The target was the cobalamin biosynthesis protein CbiX from Hydrogenophilus: MTATNHTAPHPEPTPRRALVLFAHGARNPEWAEPLRYAQSVLSERLPDHTVTVAFLEFLSPTLTEAVMELAPTHSEIVIVPWFVAEGGHLQRDLPQLVNNLATRYPAVQFSCFPPIGTLEPVIRAIADAVVATLSAS

The starting design was a 63-residue minibinder: SSEFRKAIIRLAKAFVKEIKKAKKKGNKKRAKRLIRDFNYIFFLFISDPKIEDSLDKLKKEVK

The site combined helical surfaces of the target, around Trp31 and around Val130 and Thr133, with loops carrying His24 to Asn28 and Trp82 to Glu86. The binder's first helix lay against Val130 and Thr133, its second reached Trp31, Trp82 and Val84, and its third faced Arg27, Asn28 and Trp31. Every structure and outcome here was computed, and none was confirmed by experiment.

## Round 1: R30Y and L44V

The interaction made by the R30Y/L44V variant was predicted to lose much strength against the starting design. The binder's Arg30 had hydrogen-bonded to the backbone of target Thr133, while its Leu44 had rested on target Trp82 and made a backbone hydrogen bond with Val84. The variant could not be placed reliably, and either substitution might have been responsible.

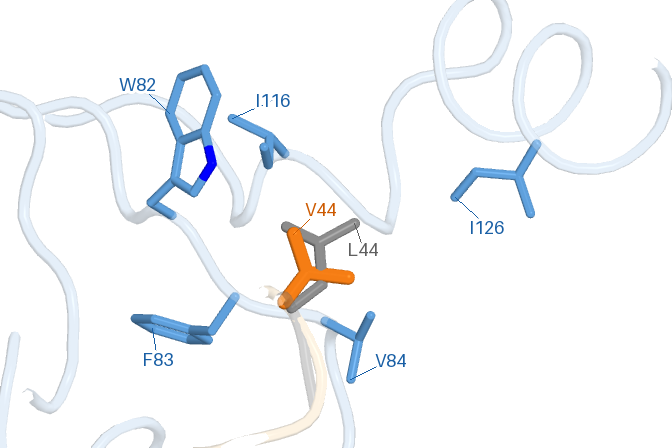
L44V near target Trp82, Phe83 and Val84, with the old side chain gray, the new one orange and target residues blue. Only one of the repeated predictions is pictured each time, with dashes for its possible hydrogen bonds; some don't hold up in repeat predictions, and the text doesn't count them.

## Round 2: Y40H

The modelled interaction between the target and the Y40H variant benefited, making it the current lead. Histidine met the same target residues as tyrosine, Pro34 and Tyr37. Elsewhere, binder Lys59 reached target Glu30 and binder Phe42 left target Trp31. The smaller ring may have fitted more comfortably, but the contacts offered no clear explanation.

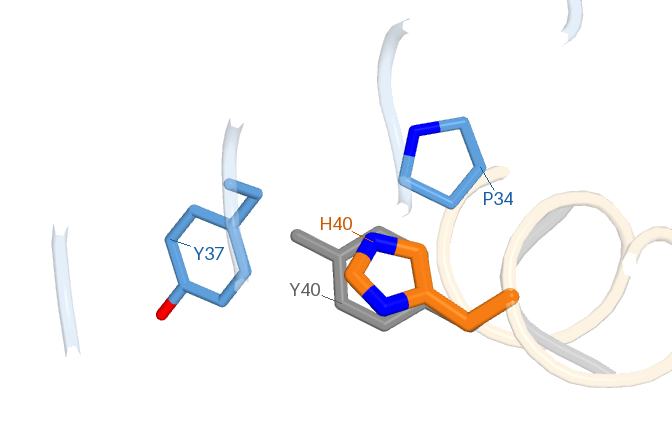
Y40H beside target Pro34 and Tyr37.

## Round 3: S47D

For the S47D variant, expected binding was on par with the current lead's, so Ser47 stayed. Aspartate kept serine's contact with target His24 and added a hydrogen bond involving the backbone. With small gains and a loss elsewhere, that bond brought no net advantage.

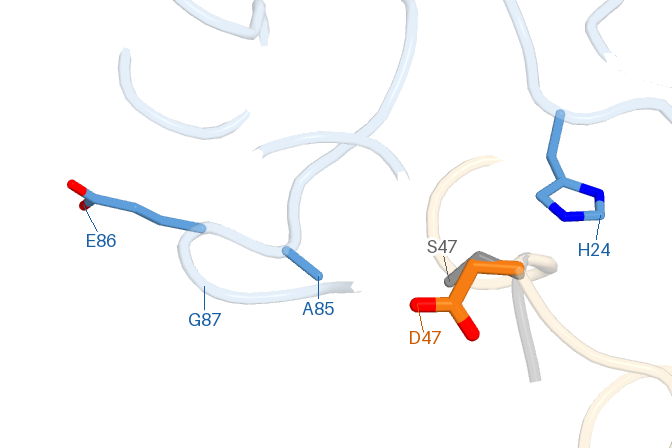
S47D near target His24 and Glu86.

## Round 4: F43Y and K59Q

Computed scoring placed F43Y with K59Q far below the current lead, with no dependable binding position. The binder's Phe43 had occupied a hydrophobic pocket formed by target Ala23, Trp31, Pro34, Leu35 and Trp82, and its Lys59 had touched target Glu30 and Trp31. Burying a hydroxyl could have been costly, though so could losing a positive charge beside Glu30.

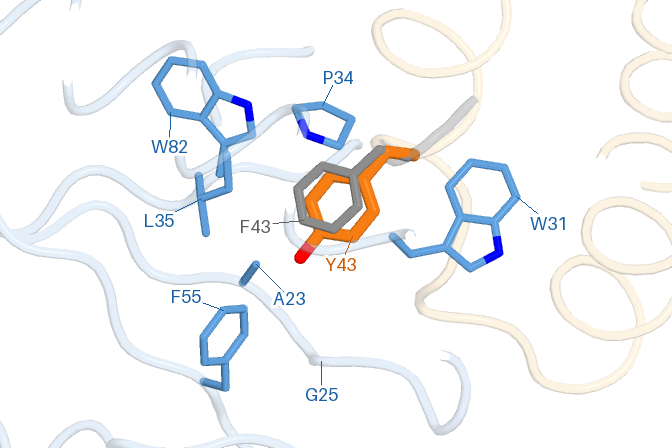
F43Y among target Ala23, Trp31, Pro34, Leu35 and Trp82.

## Round 5: K25D and E52S

Following K25D and E52S, the binder was predicted to bind far more weakly, and its placement became uncertain. Its Lys25 had made no lasting target contact, whereas its Glu52 had formed a salt bridge and a backbone hydrogen bond with target Arg27. Short, neutral serine was the likelier culprit, although it was not tested alone.

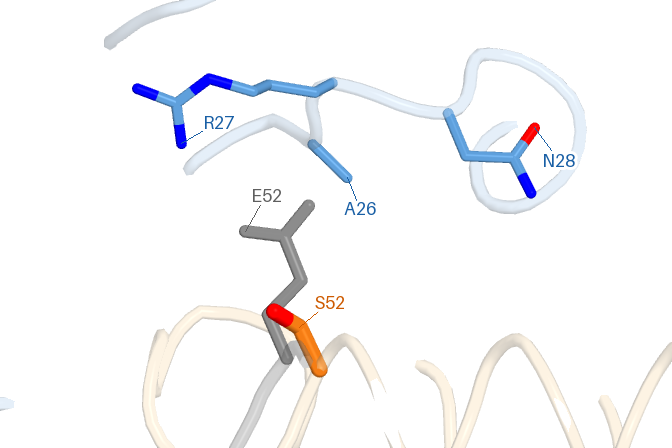
E52S beside target Ala26, Arg27 and Asn28.

## Round 6: F38Y

F38Y gave a much looser predicted binder than the current lead. The binder's Phe38 had only grazed target Trp31, yet one added hydroxyl left no trustworthy complex. So light a contact did not explain the loss.

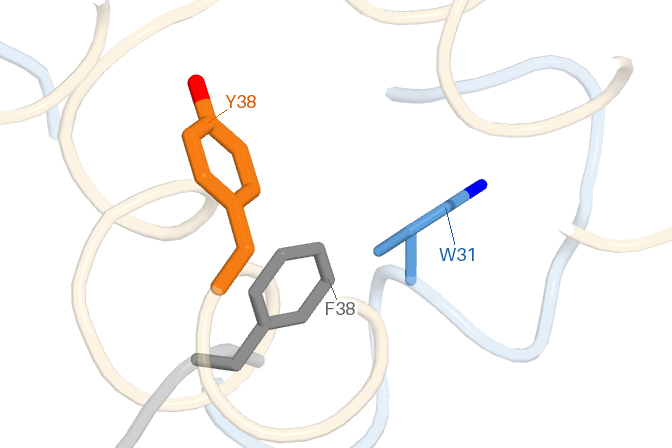
F38Y near target Trp31.

## Round 7: L44V

The interaction made by the L44V variant was modelled as losing much strength against the current lead, and its docking was unreliable. The binder's Leu44 had nestled against target Trp82, Phe83 and Ile116 while its backbone bonded to Val84. Shorter, beta-branched valine probably could not fill that space in the same way. This substitution alone could have accounted for round 1, leaving the effect of R30Y unknown.

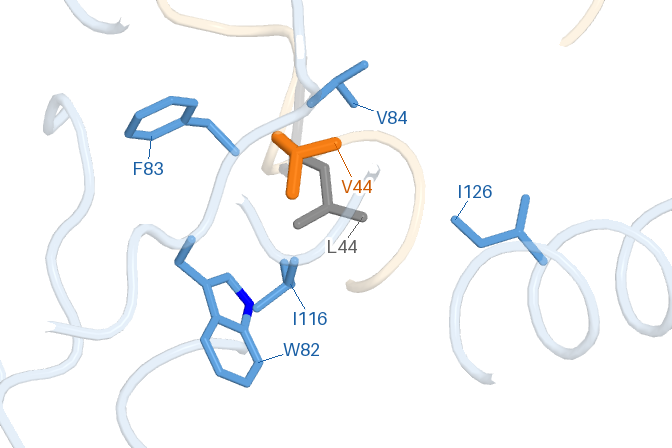
L44V among target Trp82, Phe83, Val84 and Ile116.

## Round 8: F43L and L44W

The predicted interaction between the target and the F43L/L44W variant suffered badly, with no settled arrangement. Both binder positions had contacted target Trp82, so the pair reshaped the hydrophobic centre of the interface. Tryptophan may have been too bulky where valine was too short, but this round could not separate it from F43L.

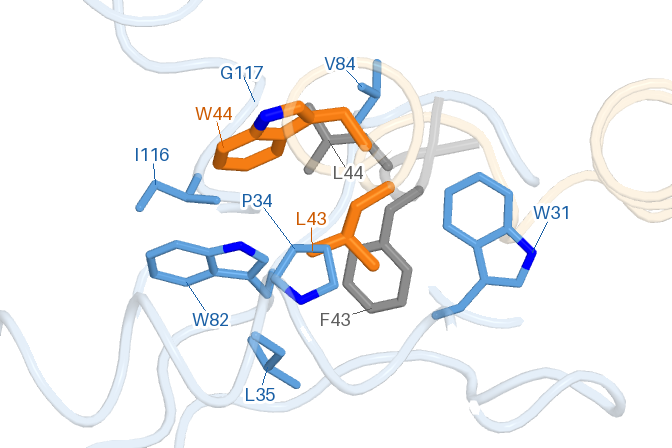
L44W and F43L near target Trp31, Leu35, Trp82 and Val84.

## Round 9: L34D and S47P

For the L34D/S47P variant, expected binding was far weaker than the current lead's, and no convincing complex emerged. The binder's Leu34 had leaned on target Thr133, and its Ser47 on target His24. Aspartate put a charge into a nonpolar contact, while proline constrained the loop and removed a backbone NH. Either could have done the damage.

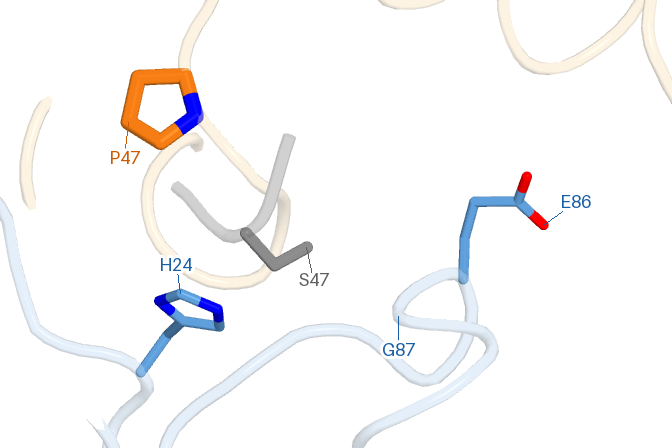
S47P near target His24 and Glu86, with the variant laid onto the earlier design's pose.

## Round 10: D56E

Computed scoring placed D56E below the current lead. Glutamate retained aspartate's hydrogen bonds to target Asn28 and Trp31, but binder Phe43 lost target Pro34 and binder Lys59 lost target Glu30. The extra methylene may have nudged the binder out of position, despite a new bond from its Arg30 to the backbone of target Ala136.

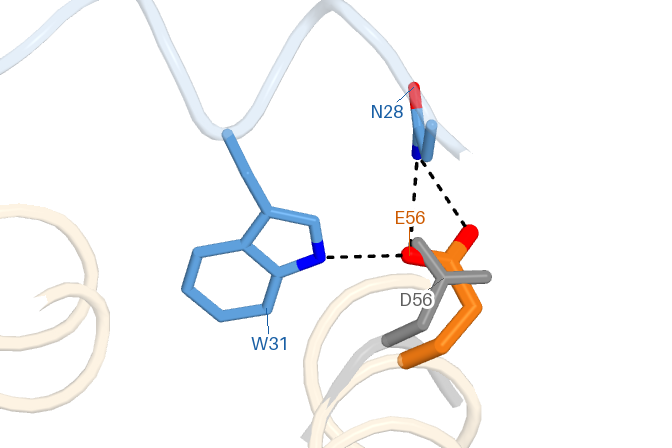
D56E beside target Asn28 and Trp31.

## Round 11: L34I and D56N

Following L34I and D56N, the binder was predicted to bind more strongly, and both were carried forward. Ile34 still met target Thr133, and Asn56 kept the hydrogen bonds to target Asn28 and Trp31. Binder Arg30 and Glu52 gained bonds to the backbone of target Ala132 and Asn28, respectively, and binder Leu44 settled against target Val84. Asparagine preserved aspartate's length while removing a negative charge near target Glu30, a plausible benefit, though neither substitution could be credited alone.

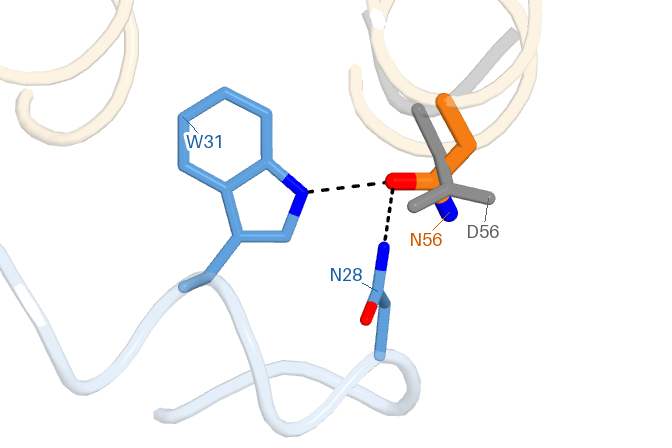
D56N beside target Asn28 and Trp31.

## Round 12: I35L

I35L gave about as tight a predicted binder as the current lead and was not kept. Neither side chain made a persistent target contact, consistent with a conservative change away from the interface.

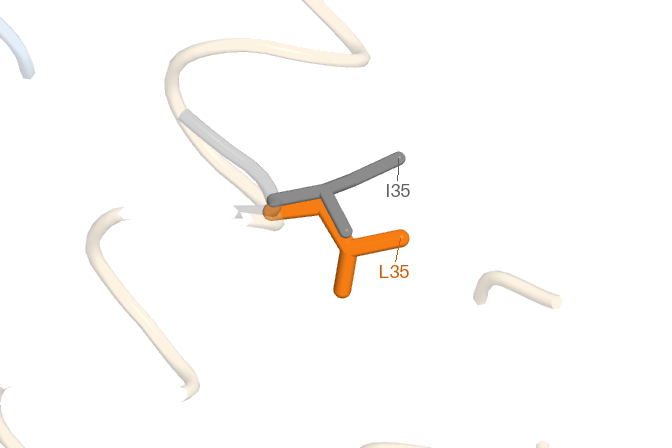
I35L, with no target residue close enough to be drawn.

## Round 13: F15Q and N39Y

The interaction made by the F15Q/N39Y variant was predicted to lose much strength, leaving its position on the target unresolved. The binder's Phe15 had covered target Val130 and Thr133, and its Asn39 had just brushed target Trp31 and Pro34. The pair removed a hydrophobic ring in one place and added bulk in another, and either might have hurt.

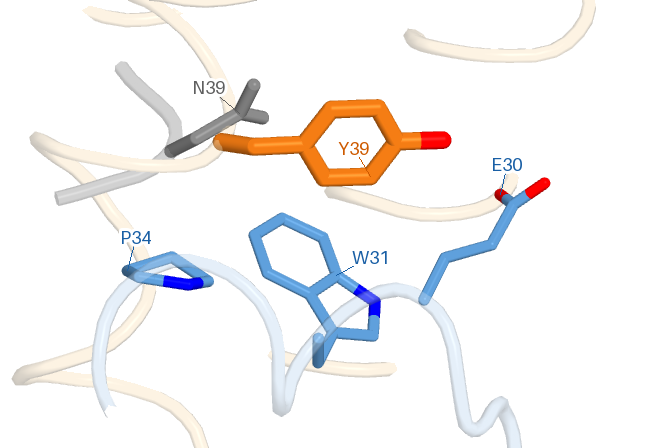
N39Y near target Glu30, Trp31 and Pro34.

## Round 14: E18Y and E52K

The modelled interaction between the target and the E18Y/E52K variant suffered severely, with no credible binding mode. The binder's Glu18 had touched target Thr133, and its Glu52 had bonded to the backbone of target Arg27 and Asn28. Lysine could not accept those bonds and would face a positive arginine. As in round 5, suspicion fell on losing Glu52, without proof.

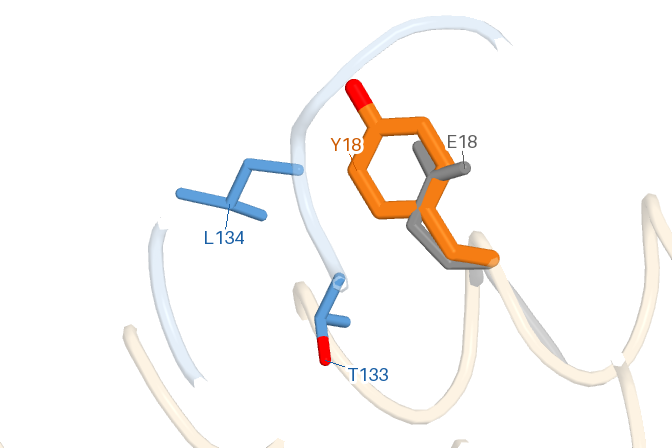
E18Y near target Thr133 and Leu134, with the variant laid onto the earlier design's pose.

## Round 15: F15M and K63D

For the F15M/K63D variant, expected binding was weaker than the current lead's. Methionine kept the contact with target Thr133 but lost Val130, and Asp63 gave up lysine's salt bridge with target Glu30. Both losses could have contributed.

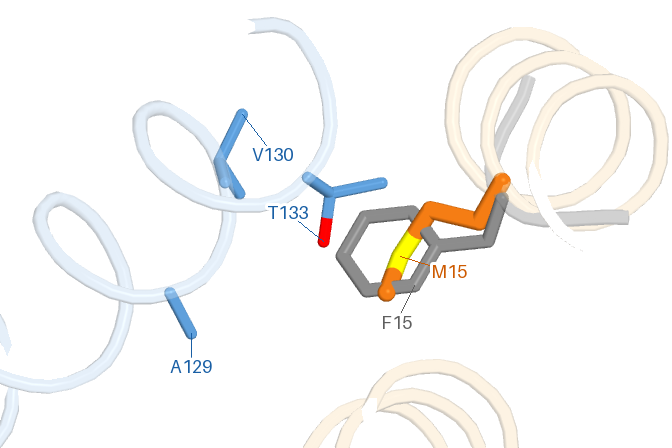
F15M near target Ala129, Val130 and Thr133.

## Round 16: F45M and N56V

Computed scoring placed F45M with N56V far below the current lead. Met45 still contacted target Val84, as phenylalanine had. Val56 touched target Trp31 but could not make asparagine's hydrogen bonds to it or to Asn28, and binder contacts with target His24, Glu30 and Pro34 also disappeared. The missing hydrogen bonds seemed the likelier cause, though F45M was not cleared.

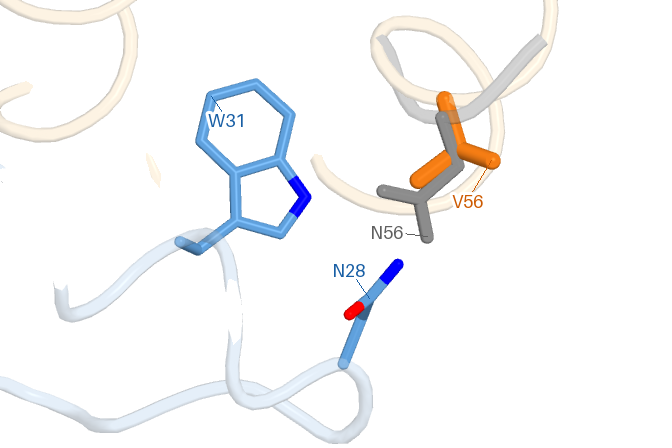
N56V beside target Asn28 and Trp31.

## Round 17: F43L and P49D

Following F43L and P49D, the binder was predicted to bind more strongly and became the current lead. Leu43 lost target Ala23 but retained Trp31, Pro34, Leu35 and Trp82. Where proline had scarcely reached target Arg27, Asp49 formed a salt bridge and a backbone hydrogen bond with it. Binder Ser47 also traded its packing against target His24 for a backbone hydrogen bond. The new charge pair was an attractive explanation, but was not isolated. Leucine's acceptability here pointed to L44W as the likelier problem in round 8.

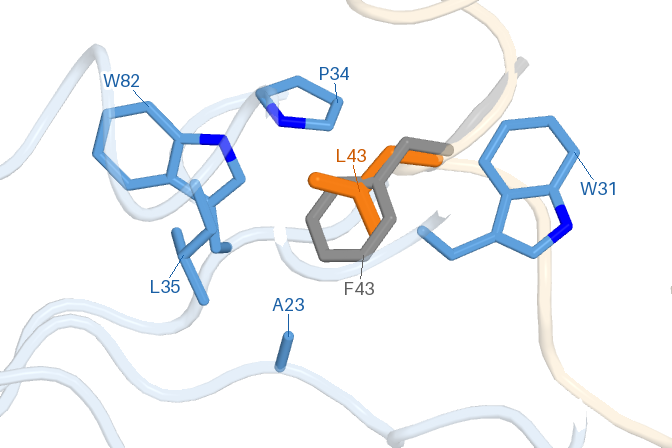
F43L among target Ala23, Trp31, Pro34, Leu35 and Trp82.

## Round 18: N39Y

N39Y gave a far looser predicted binder than the current lead. Tyrosine hydrogen-bonded to target Glu30 and pressed against Glu30, Trp31 and Pro34, much more contact than asparagine had made. However, binder Leu43, Asn56 and Lys59 lost packing against target Leu35, Asn28 and Trp31, respectively. The ring probably wedged the established contacts apart, and may also have contributed to the loss in round 13.

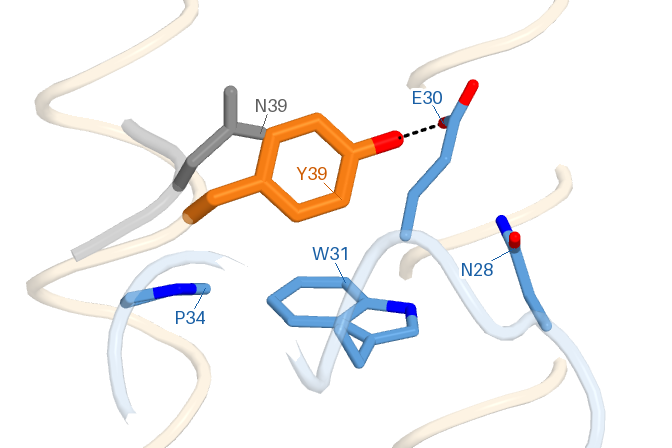
N39Y near target Asn28, Glu30, Trp31 and Pro34.

## What the predictions favored

The best design came from round 17 and carried L34I, Y40H, F43L, P49D and D56N. Its interface was confidently modelled, and its predicted binding was far stronger than the starting design's: SSEFRKAIIRLAKAFVKEIKKAKKKGNKKRAKRIIRDFNHIFLLFISDDKIEDSLNKLKKEVK

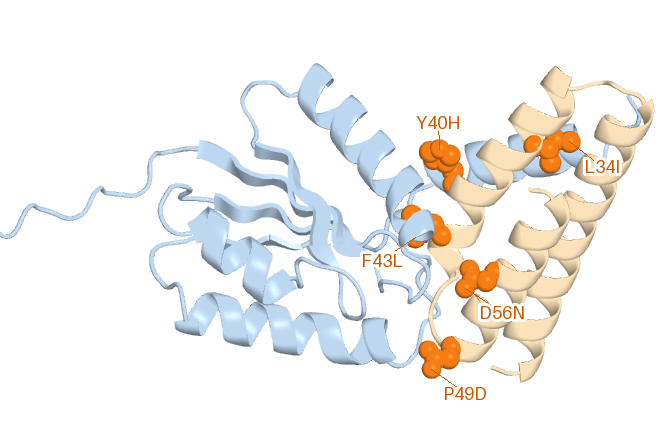
The final complex, with the target pale blue, the binder pale orange and side chains that differ from the start as orange spheres.

The predictions favored a closely fitted hydrophobic centre: leucine at binder position 44 against target Trp82, Phe83 and Ile116, and leucine or phenylalanine at 43 between target Trp31 and Trp82. Beside these, they favored histidine over tyrosine at binder position 40 and phenylalanine over tyrosine at 38.

Around that centre, the preferred binder had acidic residues at 49 and 52 facing target Arg27, a short hydrogen-bonding residue at 56 for target Asn28 and Trp31, and lysines at 59 and 63 near target Glu30. Binder Phe15 and an aliphatic residue at 34 covered the target's Val130 and Thr133 patch. Most of these preferences rested on paired substitutions and were therefore less certain.

The clearest things to avoid were valine at binder position 44, tyrosine at 38 or 39 and, less severely, glutamate at 56. Added contacts did not ensure better predicted binding, particularly when they came at the expense of the existing fit around target Trp31.